The target is an ABM domain-containing protein from Alphaproteobacteria.

Target sequence: MTETDSSTVVHLVARLVPRPGKADELAEAITDLLPQVRAEPGCIAYIAHESRDDPGVIVMIEAWANQAALDAHAAAPAFTGLAARFDSLLTEPPTLERLTRLD

Starting nanobody, numbered sequentially along the chain: EVQLLESGGGEVQPGGSLRLSCAASGFWFSMNVMSWYRQAPGKQREWVSTISMYGTELYAESVKGRFTISRDNAKNTLYLQMSSLRAEDTAVYYCAKNKTFDLADADEESSFDYWGQGTLVTVKP

Modelled complex:
């Protein structure tokens, strides 16, 4: 079996823009699911931030062991439960940016 | 209202290339698993390729290495780049939206709830 190097880790940033009046509800919904997501197979980092430049906007900084782990997260109850609320909570779809570490 | 509008079909010689597009509206395209299917005359619709919302690509064995699925979430558009086309690739090609986020059933037609009207690809004999 060929060695799997750390470059197979998937890093991404997700940006979630709440509807007017929904910022606190969005933040609570996300913070409530953090322990469950962090327990998912292959979750390396799952960290919620409030944007200092765009008040109310949530930025997720994430790392997953591989693409399969990230795809499984998208199908898992924590994410699908949150995603079912996106139409009521968000003004637009979450934006996702996959990243490659420079070091 | 969910709409999927395919374009880019046409006639091509064997060995040729085409790029199909599927313009999506009425749902959050970036949050959905999307697929291409095709149906040759007199045959059942068959799965061609699937792309997850995070960009994982799956291909039927018959097209692997010749077709490339991609998505542009900013334009709400799904693509299929077809190369090395053969007569057996002649079919109506359909864009499809998956009911779920799961890739386990990506090749199951029943996993999809909305379909386009299709675009015809004809590879000349």
């Amino acid at each position: 079996m060929t060695e799997t190097d750390s470059s197979t880790v998937v890093h991404l940033v997700a940006r979630l823009v709440p509807r007017p009046g929904k910022a606190d509800e969005l933040a609570e919904a996300i913070t409530d699911l953090l322990p469950q997501v962090r327990a998912e197979p292959g979750c390396i980092a799952y960290i919620a931030h409030e944007s200092r430049d765009d008040p109310g906007v949530i930025v997720m900084i994430e790392a997953w062991a591989n693409q399969a782990a990230l795809d499984a997260h998208a199908a898992a109850p924590a994410f699908t439960g949150l995603a079912a609320r996106f139409d009521s909570l968000l003004t637009e779809p979450p934006t996702l940016e996959r990243l490659t570490r420079l070091d | 209202e969910v709409q999927l509008l395919e374009s880019g079909g046409g006639e091509v010689q064997p060995g040729g290339s085409l790029r199909l597009s599927c313009a999506a509206s009425g749902f959050w395209f970036s949050m959905n698993v999307m697929s291409w299917y095709r149906q040759a005359p007199g045959k059942q619709r068959e799965w061609v390729s699937t792309i997850s919302m995070y960009g994982t690509e799956l291909y039927a064995e018959s097209v692997k290495g010749r077709f490339t699925i991609s998505r542009d979430n900013a334009k709400n558009t799904l693509y299929l780049q077809m190369s090395s086309l053969r007569a057996e690739d002649t079919a109506v090609y359909y864009c499809a939206k998956n009911k779920t986020f799961d890739l386990a059933d990506a090749d199951e037609e029943s996993s999809f709830d909305y379909w386009g009207q299709g675009t015809l690809v004809t590879v000349k004999p």

All structures and binding changes here come from a model's predictions of the interface, and none are measured.

## Candidate 1: F101Y and L103V

Swapping F101Y and L103V into CDR3 is predicted to diminish binding. In the starting nanobody, F101 rests against the target's helical residues A74, T80 and A83, and L103 lies against target D71. With a hydroxyl added to one and the other shortened, the model cannot place the binder reliably. Either swap could be responsible, and the starting sequence remains the working design.

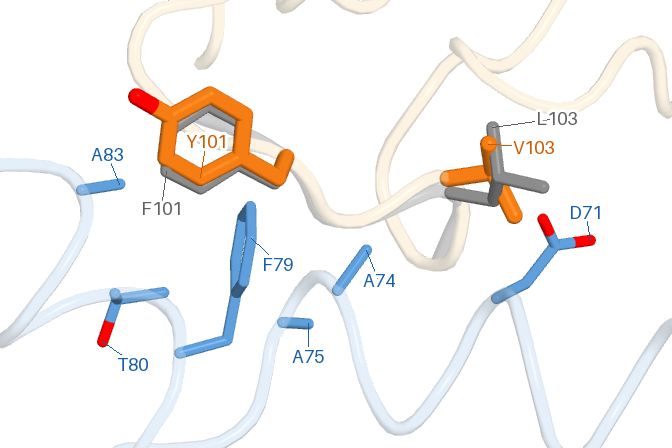
F101Y and L103V near target D71, A74, T80 and A83, with old side chains gray, new ones orange and target residues blue. Dashes in these pictures mark polar contacts in a single prediction; the text follows the consensus of the predictions, so the two can differ.

## Candidate 2: A104K

A104K, also in CDR3, is predicted to boost binding. Neither the small alanine nor the long, positively charged lysine holds a steady contact with the target, so the contacts do not explain the gain. K104 joins the working design.

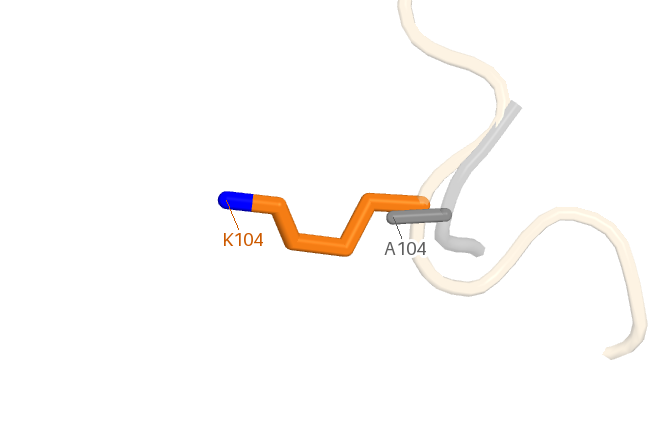
A104K, with no target residue close enough to draw.

## Candidate 3: Y54P and F101Y

With Y54P and F101Y, predicted affinity decreases sharply. Y54 in CDR2 normally sits against target L70, A74 and L96 and makes backbone hydrogen bonds with Q67 and R98, while binder F101 covers target A74, F79, T80 and A83. The variant has no dependable placement. Proline removes the aromatic ring and constrains the backbone, a plausible cause, though it is not tested alone. Neither swap is kept.

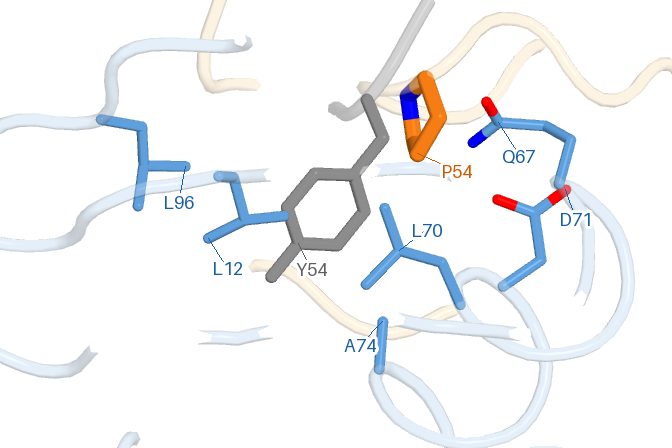
Y54P among target Q67, L70, A74 and L96.

## Candidate 4: Y54F and F101Y

Y54F with F101Y is predicted to be tolerated, with essentially no change. F54 retains the tyrosine's packing and backbone hydrogen bonds, so the hydroxyl looks dispensable. Y101 keeps target F79 and A83 but loses A74 and T80, and binder M53 also leaves target A74. Since F101Y is accommodated here, proline becomes the likelier cause in candidate 3. The working design stays as it is.

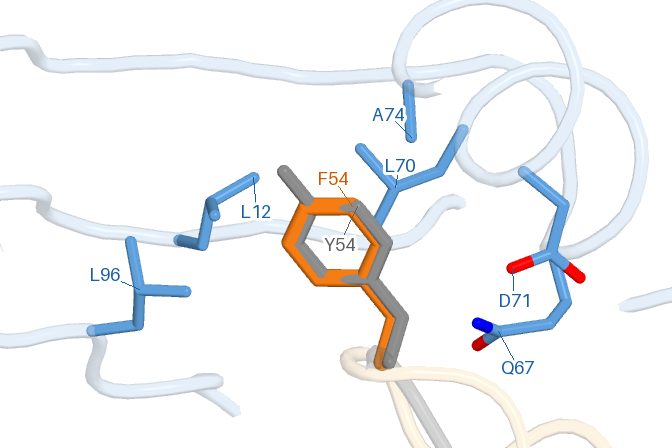
Y54F beside target Q67, L70, A74 and L96.

## Candidate 5: M53W and G55L

The predicted effect of M53W and G55L in CDR2 is negative. W53 keeps target F79 and trades A74 for L96, while L55 leans on target R98, which the glycine only grazed. Nearby, binder S52 loses its hydrogen bond to target D71, binder Y54 exchanges its bond with Q67 for one with D71, and binder M31 shifts from target F79 to P93. The extra bulk appears to disturb the neighbours, and both swaps are dropped.

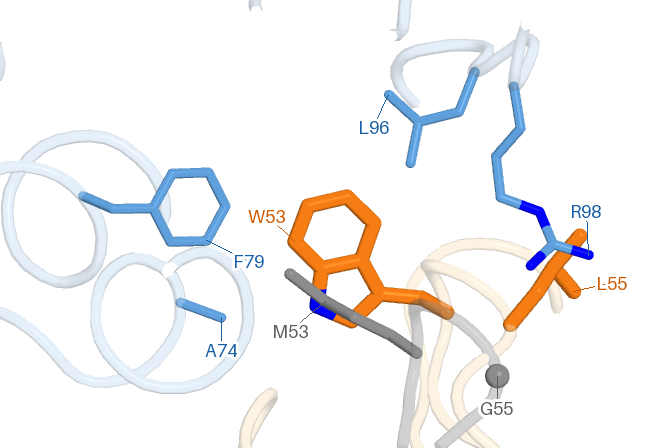
M53W and G55L with target A74, F79, L96 and R98.

## Candidate 6: S52M and F101L

Together, S52M and F101L are predicted to be very damaging. Methionine lacks the hydroxyl with which S52 can bond to target D71, and leucine offers less surface than F101 to the target patch around F79 and A83. The model finds no convincing arrangement, so the two effects cannot be separated. Neither is carried forward.

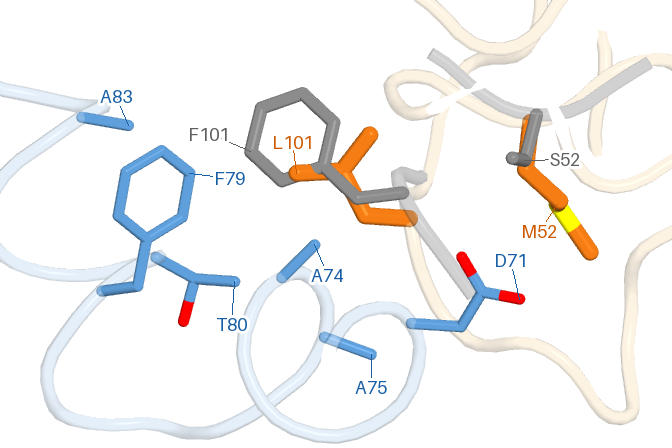
F101L and S52M near target D71, A74, F79 and A83.

## Candidate 7: M53L and A106V

Predicted affinity increases with M53L and A106V. M53 sat against target A74 and F79, whereas the shorter, branched leucine only brushes F79. Position 106 in CDR3 has no lasting target contact before or after. The contacts offer no clear reason for the gain, and both swaps enter the working design alongside K104.

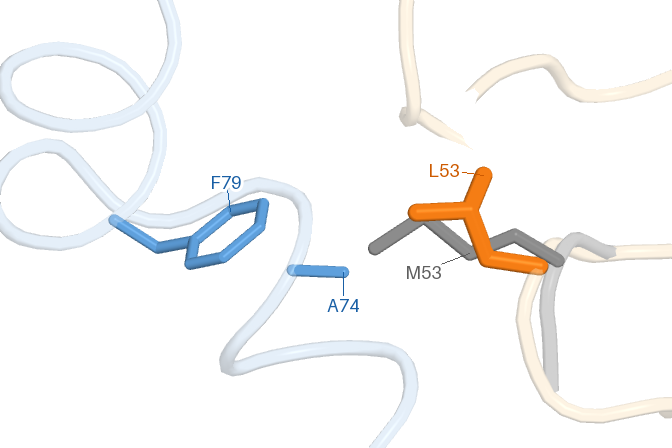
M53L next to target A74 and F79.

## Candidate 8: V33T and E57I

V33T in CDR1 and E57I in CDR2 are predicted to diminish binding greatly. Neither position holds on to the target in either form. Even so, binder M31 loses target F79 and binder S52 loses its bond to D71, while binder W28 and Y54 pick up target P94 and L12, respectively. This suggests an indirect effect on how the loops sit. The pair is discarded.

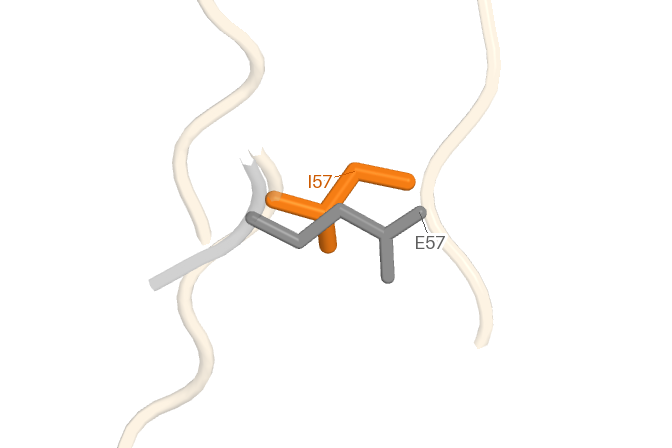
E57I, with no target residue near enough to show.

## Candidate 9: T100G and E109P

The predicted effect of T100G with E109P is neutral. These CDR3 positions make no persistent target contact before or after, which may be why they accept a flexible glycine and a rigid proline. The working design keeps T100 and E109.

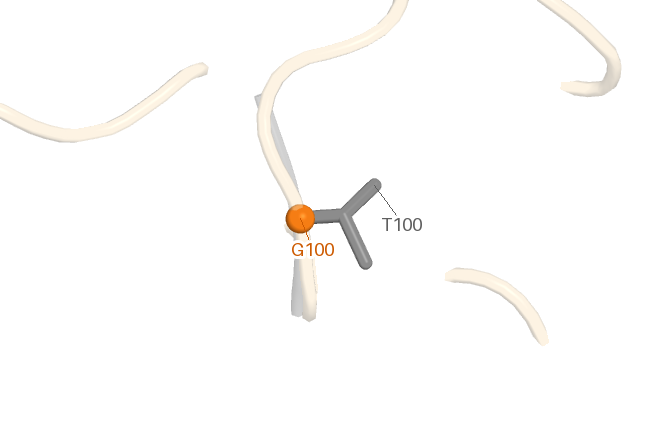
T100G, with no target residue within drawing range.

## Candidate 10: M31I and D102F

Combining M31I and D102F has a strongly negative predicted effect. M31 in CDR1 reaches a hydrophobic group of target residues, F79, F86 and P94, and D102 in CDR3 lies against target A75. After the swaps, the binder's position is uncertain. Isoleucine may lack methionine's flexible reach, or phenylalanine may be too large beside A75. Both are set aside.

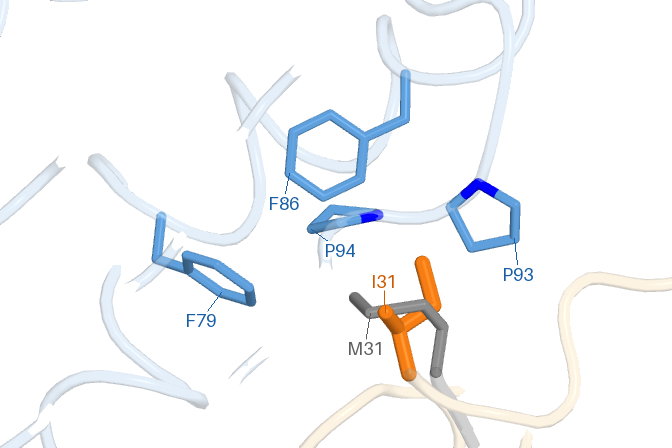
M31I facing target F79, F86, P93 and P94.

## Candidate 11: S52K

On its own, S52K is predicted to be damaging. Lysine beside the acidic target D71 might promise a salt bridge, but it merely rests against that residue, and the serine's hydrogen bond is gone. Binder T56 also loses its bond to target Q67, and binder F101 and L103 come away from target F79 and D71, respectively. The site probably lacks room for a long side chain, so the swap is not kept.

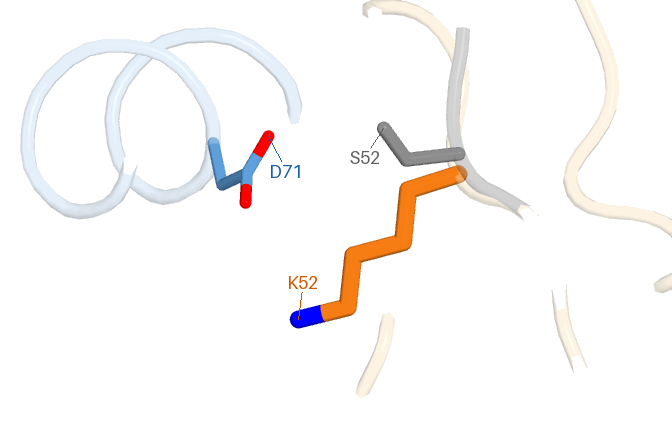
S52K beside target D71.

## Candidate 12: W28H

Predicted affinity decreases steeply with W28H. In CDR1, W28 spreads across target F86 and the loop residues E92 and P93. With histidine, the model no longer settles on a binding mode, suggesting that a smaller, more polar ring cannot cover this surface. W28 stays.

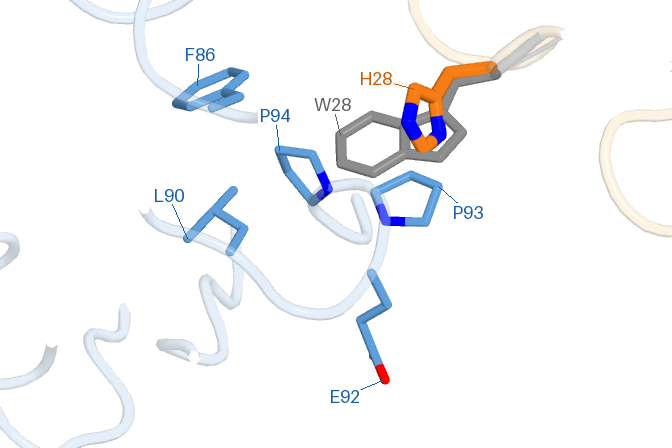
W28H laid onto the earlier design's pose, near target F86, E92 and P93.

## Candidate 13: S30G and S52I

S30G and S52I are predicted to diminish binding severely. Binder S30 has only a glancing contact with target P93, while S52 bonds to target D71, and the variant cannot be placed with confidence. Crowding by isoleucine would fit the methionine and lysine results at 52, although glycine could also loosen CDR1. The working design is unchanged.

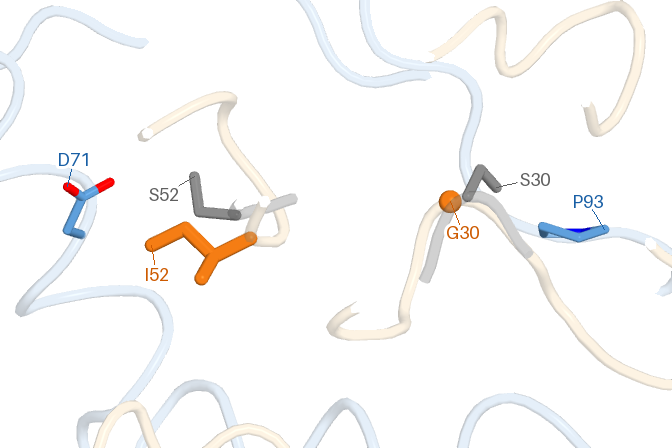
S52I and S30G with target D71 and P93.

## Candidate 14: L53M and Y54I

The reversion L53M, paired with Y54I, is predicted to be highly damaging. No trustworthy complex emerges to compare with Y54's contacts at target L70, A74 and L96. Earlier designs have a defined interface with M53, so suspicion falls mainly on isoleucine, which is hydrophobic but lacks a ring's length and flat face. Neither swap is retained.

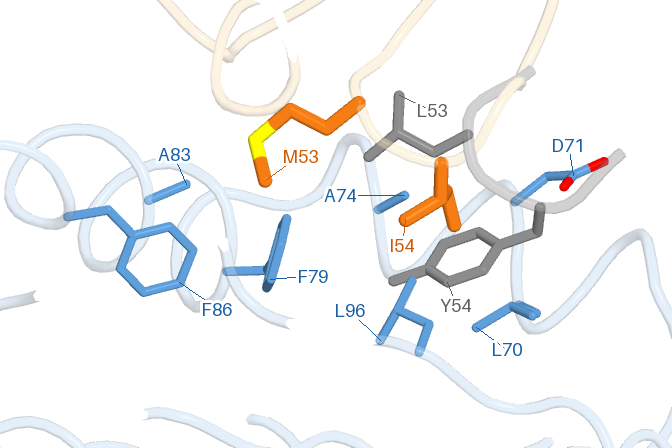
Y54I and L53M among target L70, A74, F79 and L96.

## Candidate 15: L53M and Y54W

When L53M comes with Y54W, predicted affinity decreases by a large margin. M53 regains its packing against target A74 and F79. W54 keeps target L70, L96 and the backbone bond with R98 and adds L12, but gives up A74 and the bond with Q67. The larger ring may fit poorly, though the reversion could contribute. L53 and Y54 remain.

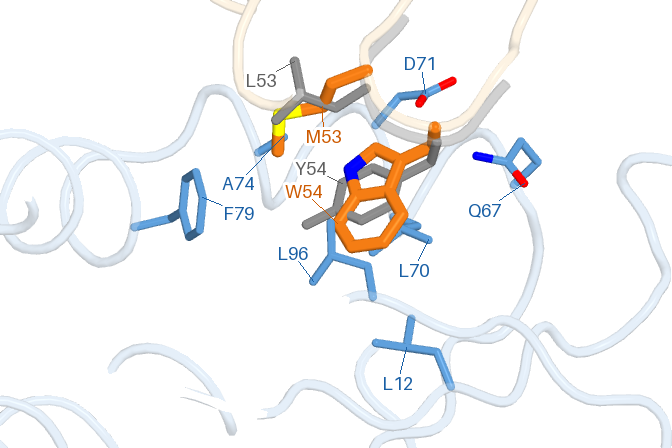
Y54W and L53M near target L12, Q67, L70, F79 and L96.

## Candidate 16: W28Y and S30T

For W28Y with S30T, the predicted effect is strongly negative. W28's contacts with target F86, E92 and P93, and S30's light touch on P93, give way to an unresolved placement. As with histidine, a single ring may be too small at 28, although threonine's share is unknown. Both swaps are dropped.

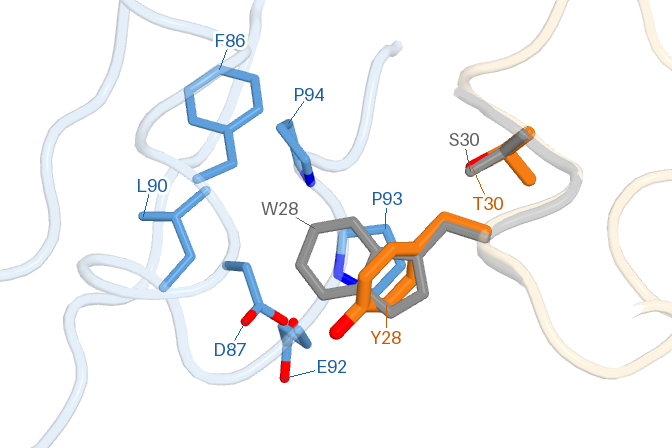
W28Y and S30T laid onto the earlier design's pose, by target F86, E92 and P93.

## Candidate 17: S52G and F112Y

S52G with F112Y is predicted to be advantageous. Glycine gives up the serine's hydrogen bond to target D71 and makes no steady contact of its own, while position 112 in CDR3 has none in either form. Binder Y54 now also reaches target L12. Extra room or backbone freedom at 52 may help CDR2 settle, but neither swap can be credited alone. Both join the working design.

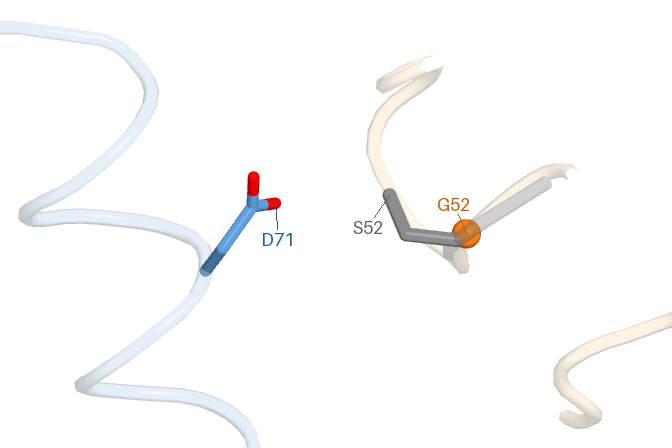
S52G next to target D71.

## Candidate 18: T56N

The single swap T56N is predicted to diminish binding drastically. T56 in CDR2 hydrogen bonds to both Q67 and D71, which lie about one turn apart on a target helix. With asparagine, the model cannot position the binder reliably. An amide can also form hydrogen bonds, but its reach and geometry presumably do not match this pair. T56 is retained.

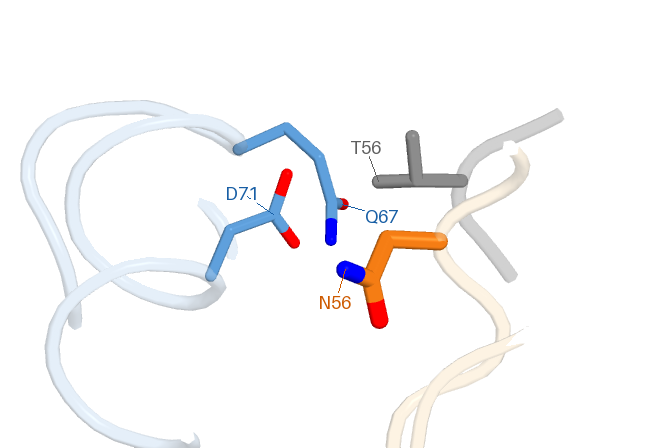
T56N beside target Q67 and D71.

## Candidate 19: W28F and K104A

W28F plus the reversion K104A is predicted to be severely damaging. In the working design, W28 covers target F86, L90, E92 and P93, while K104 has no stable partner on the target. The variant yields no credible complex. K104A undoes an earlier predicted gain, but the outcome also echoes both other replacements of W28. Neither swap is adopted.

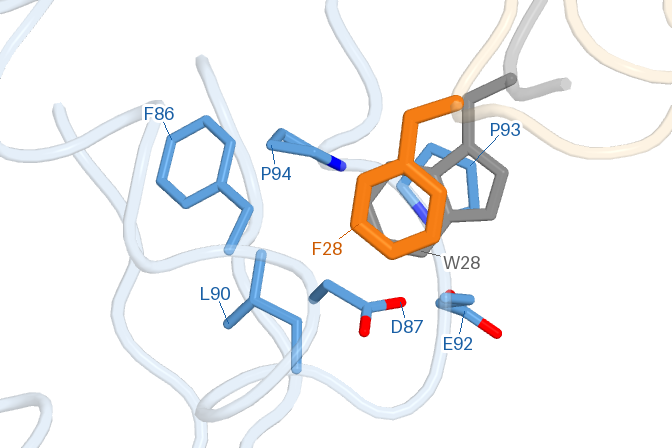
W28F near target F86, L90, E92 and P93.

## The resulting design

The best design overall is candidate 17, which carries S52G, M53L, A104K, A106V and F112Y. Its predicted binding is much better than that of the starting nanobody, although confidence in the modelled interface is moderate.

Final sequence: EVQLLESGGGEVQPGGSLRLSCAASGFWFSMNVMSWYRQAPGKQREWVSTIGLYGTELYAESVKGRFTISRDNAKNTLYLQMSSLRAEDTAVYYCAKNKTFDLKDVDEESSYDYWGQGTLVTVKP

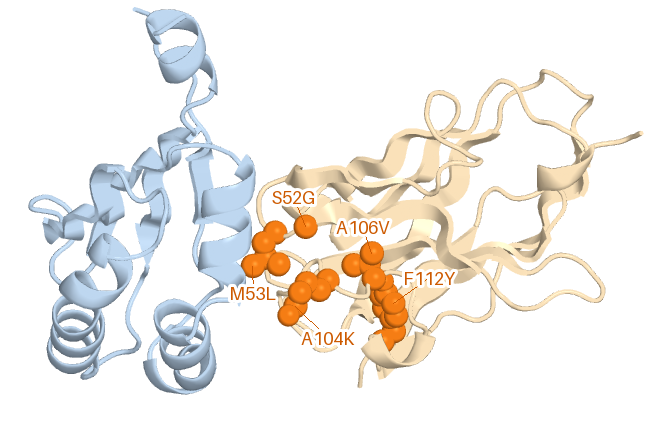
The whole final complex, with the target pale blue, the binder pale orange and side chains that differ from the start as orange spheres.

## What the predictions favor

In CDR1, the predictions favor tryptophan at 28, spanning target F86, L90, E92 and P93, and keeping the flexible M31 against target F79, F86 and P94. In CDR2, they favor tyrosine or phenylalanine at 54, against target L70, A74 and L96, with backbone bonds to Q67 and R98 intact. Threonine at 56 bridges target Q67 and D71, and a medium hydrophobic residue such as leucine suits position 53 beside target F79.

In CDR3, the favored design keeps an aromatic ring at 101 over target F79 and A83, with D102 and L103 meeting target A75 and D71. Lysine at 104 is predicted to help despite lacking a steady contact.

Position 52 appears to need small size more than a hydrogen bond, so the predictions favor glycine or serine there. They argue against smaller rings at 28, added bulk at 53 and 55 together, proline, isoleucine or tryptophan at 54, asparagine at 56, and the V33T and E57I pair beside the contact residues.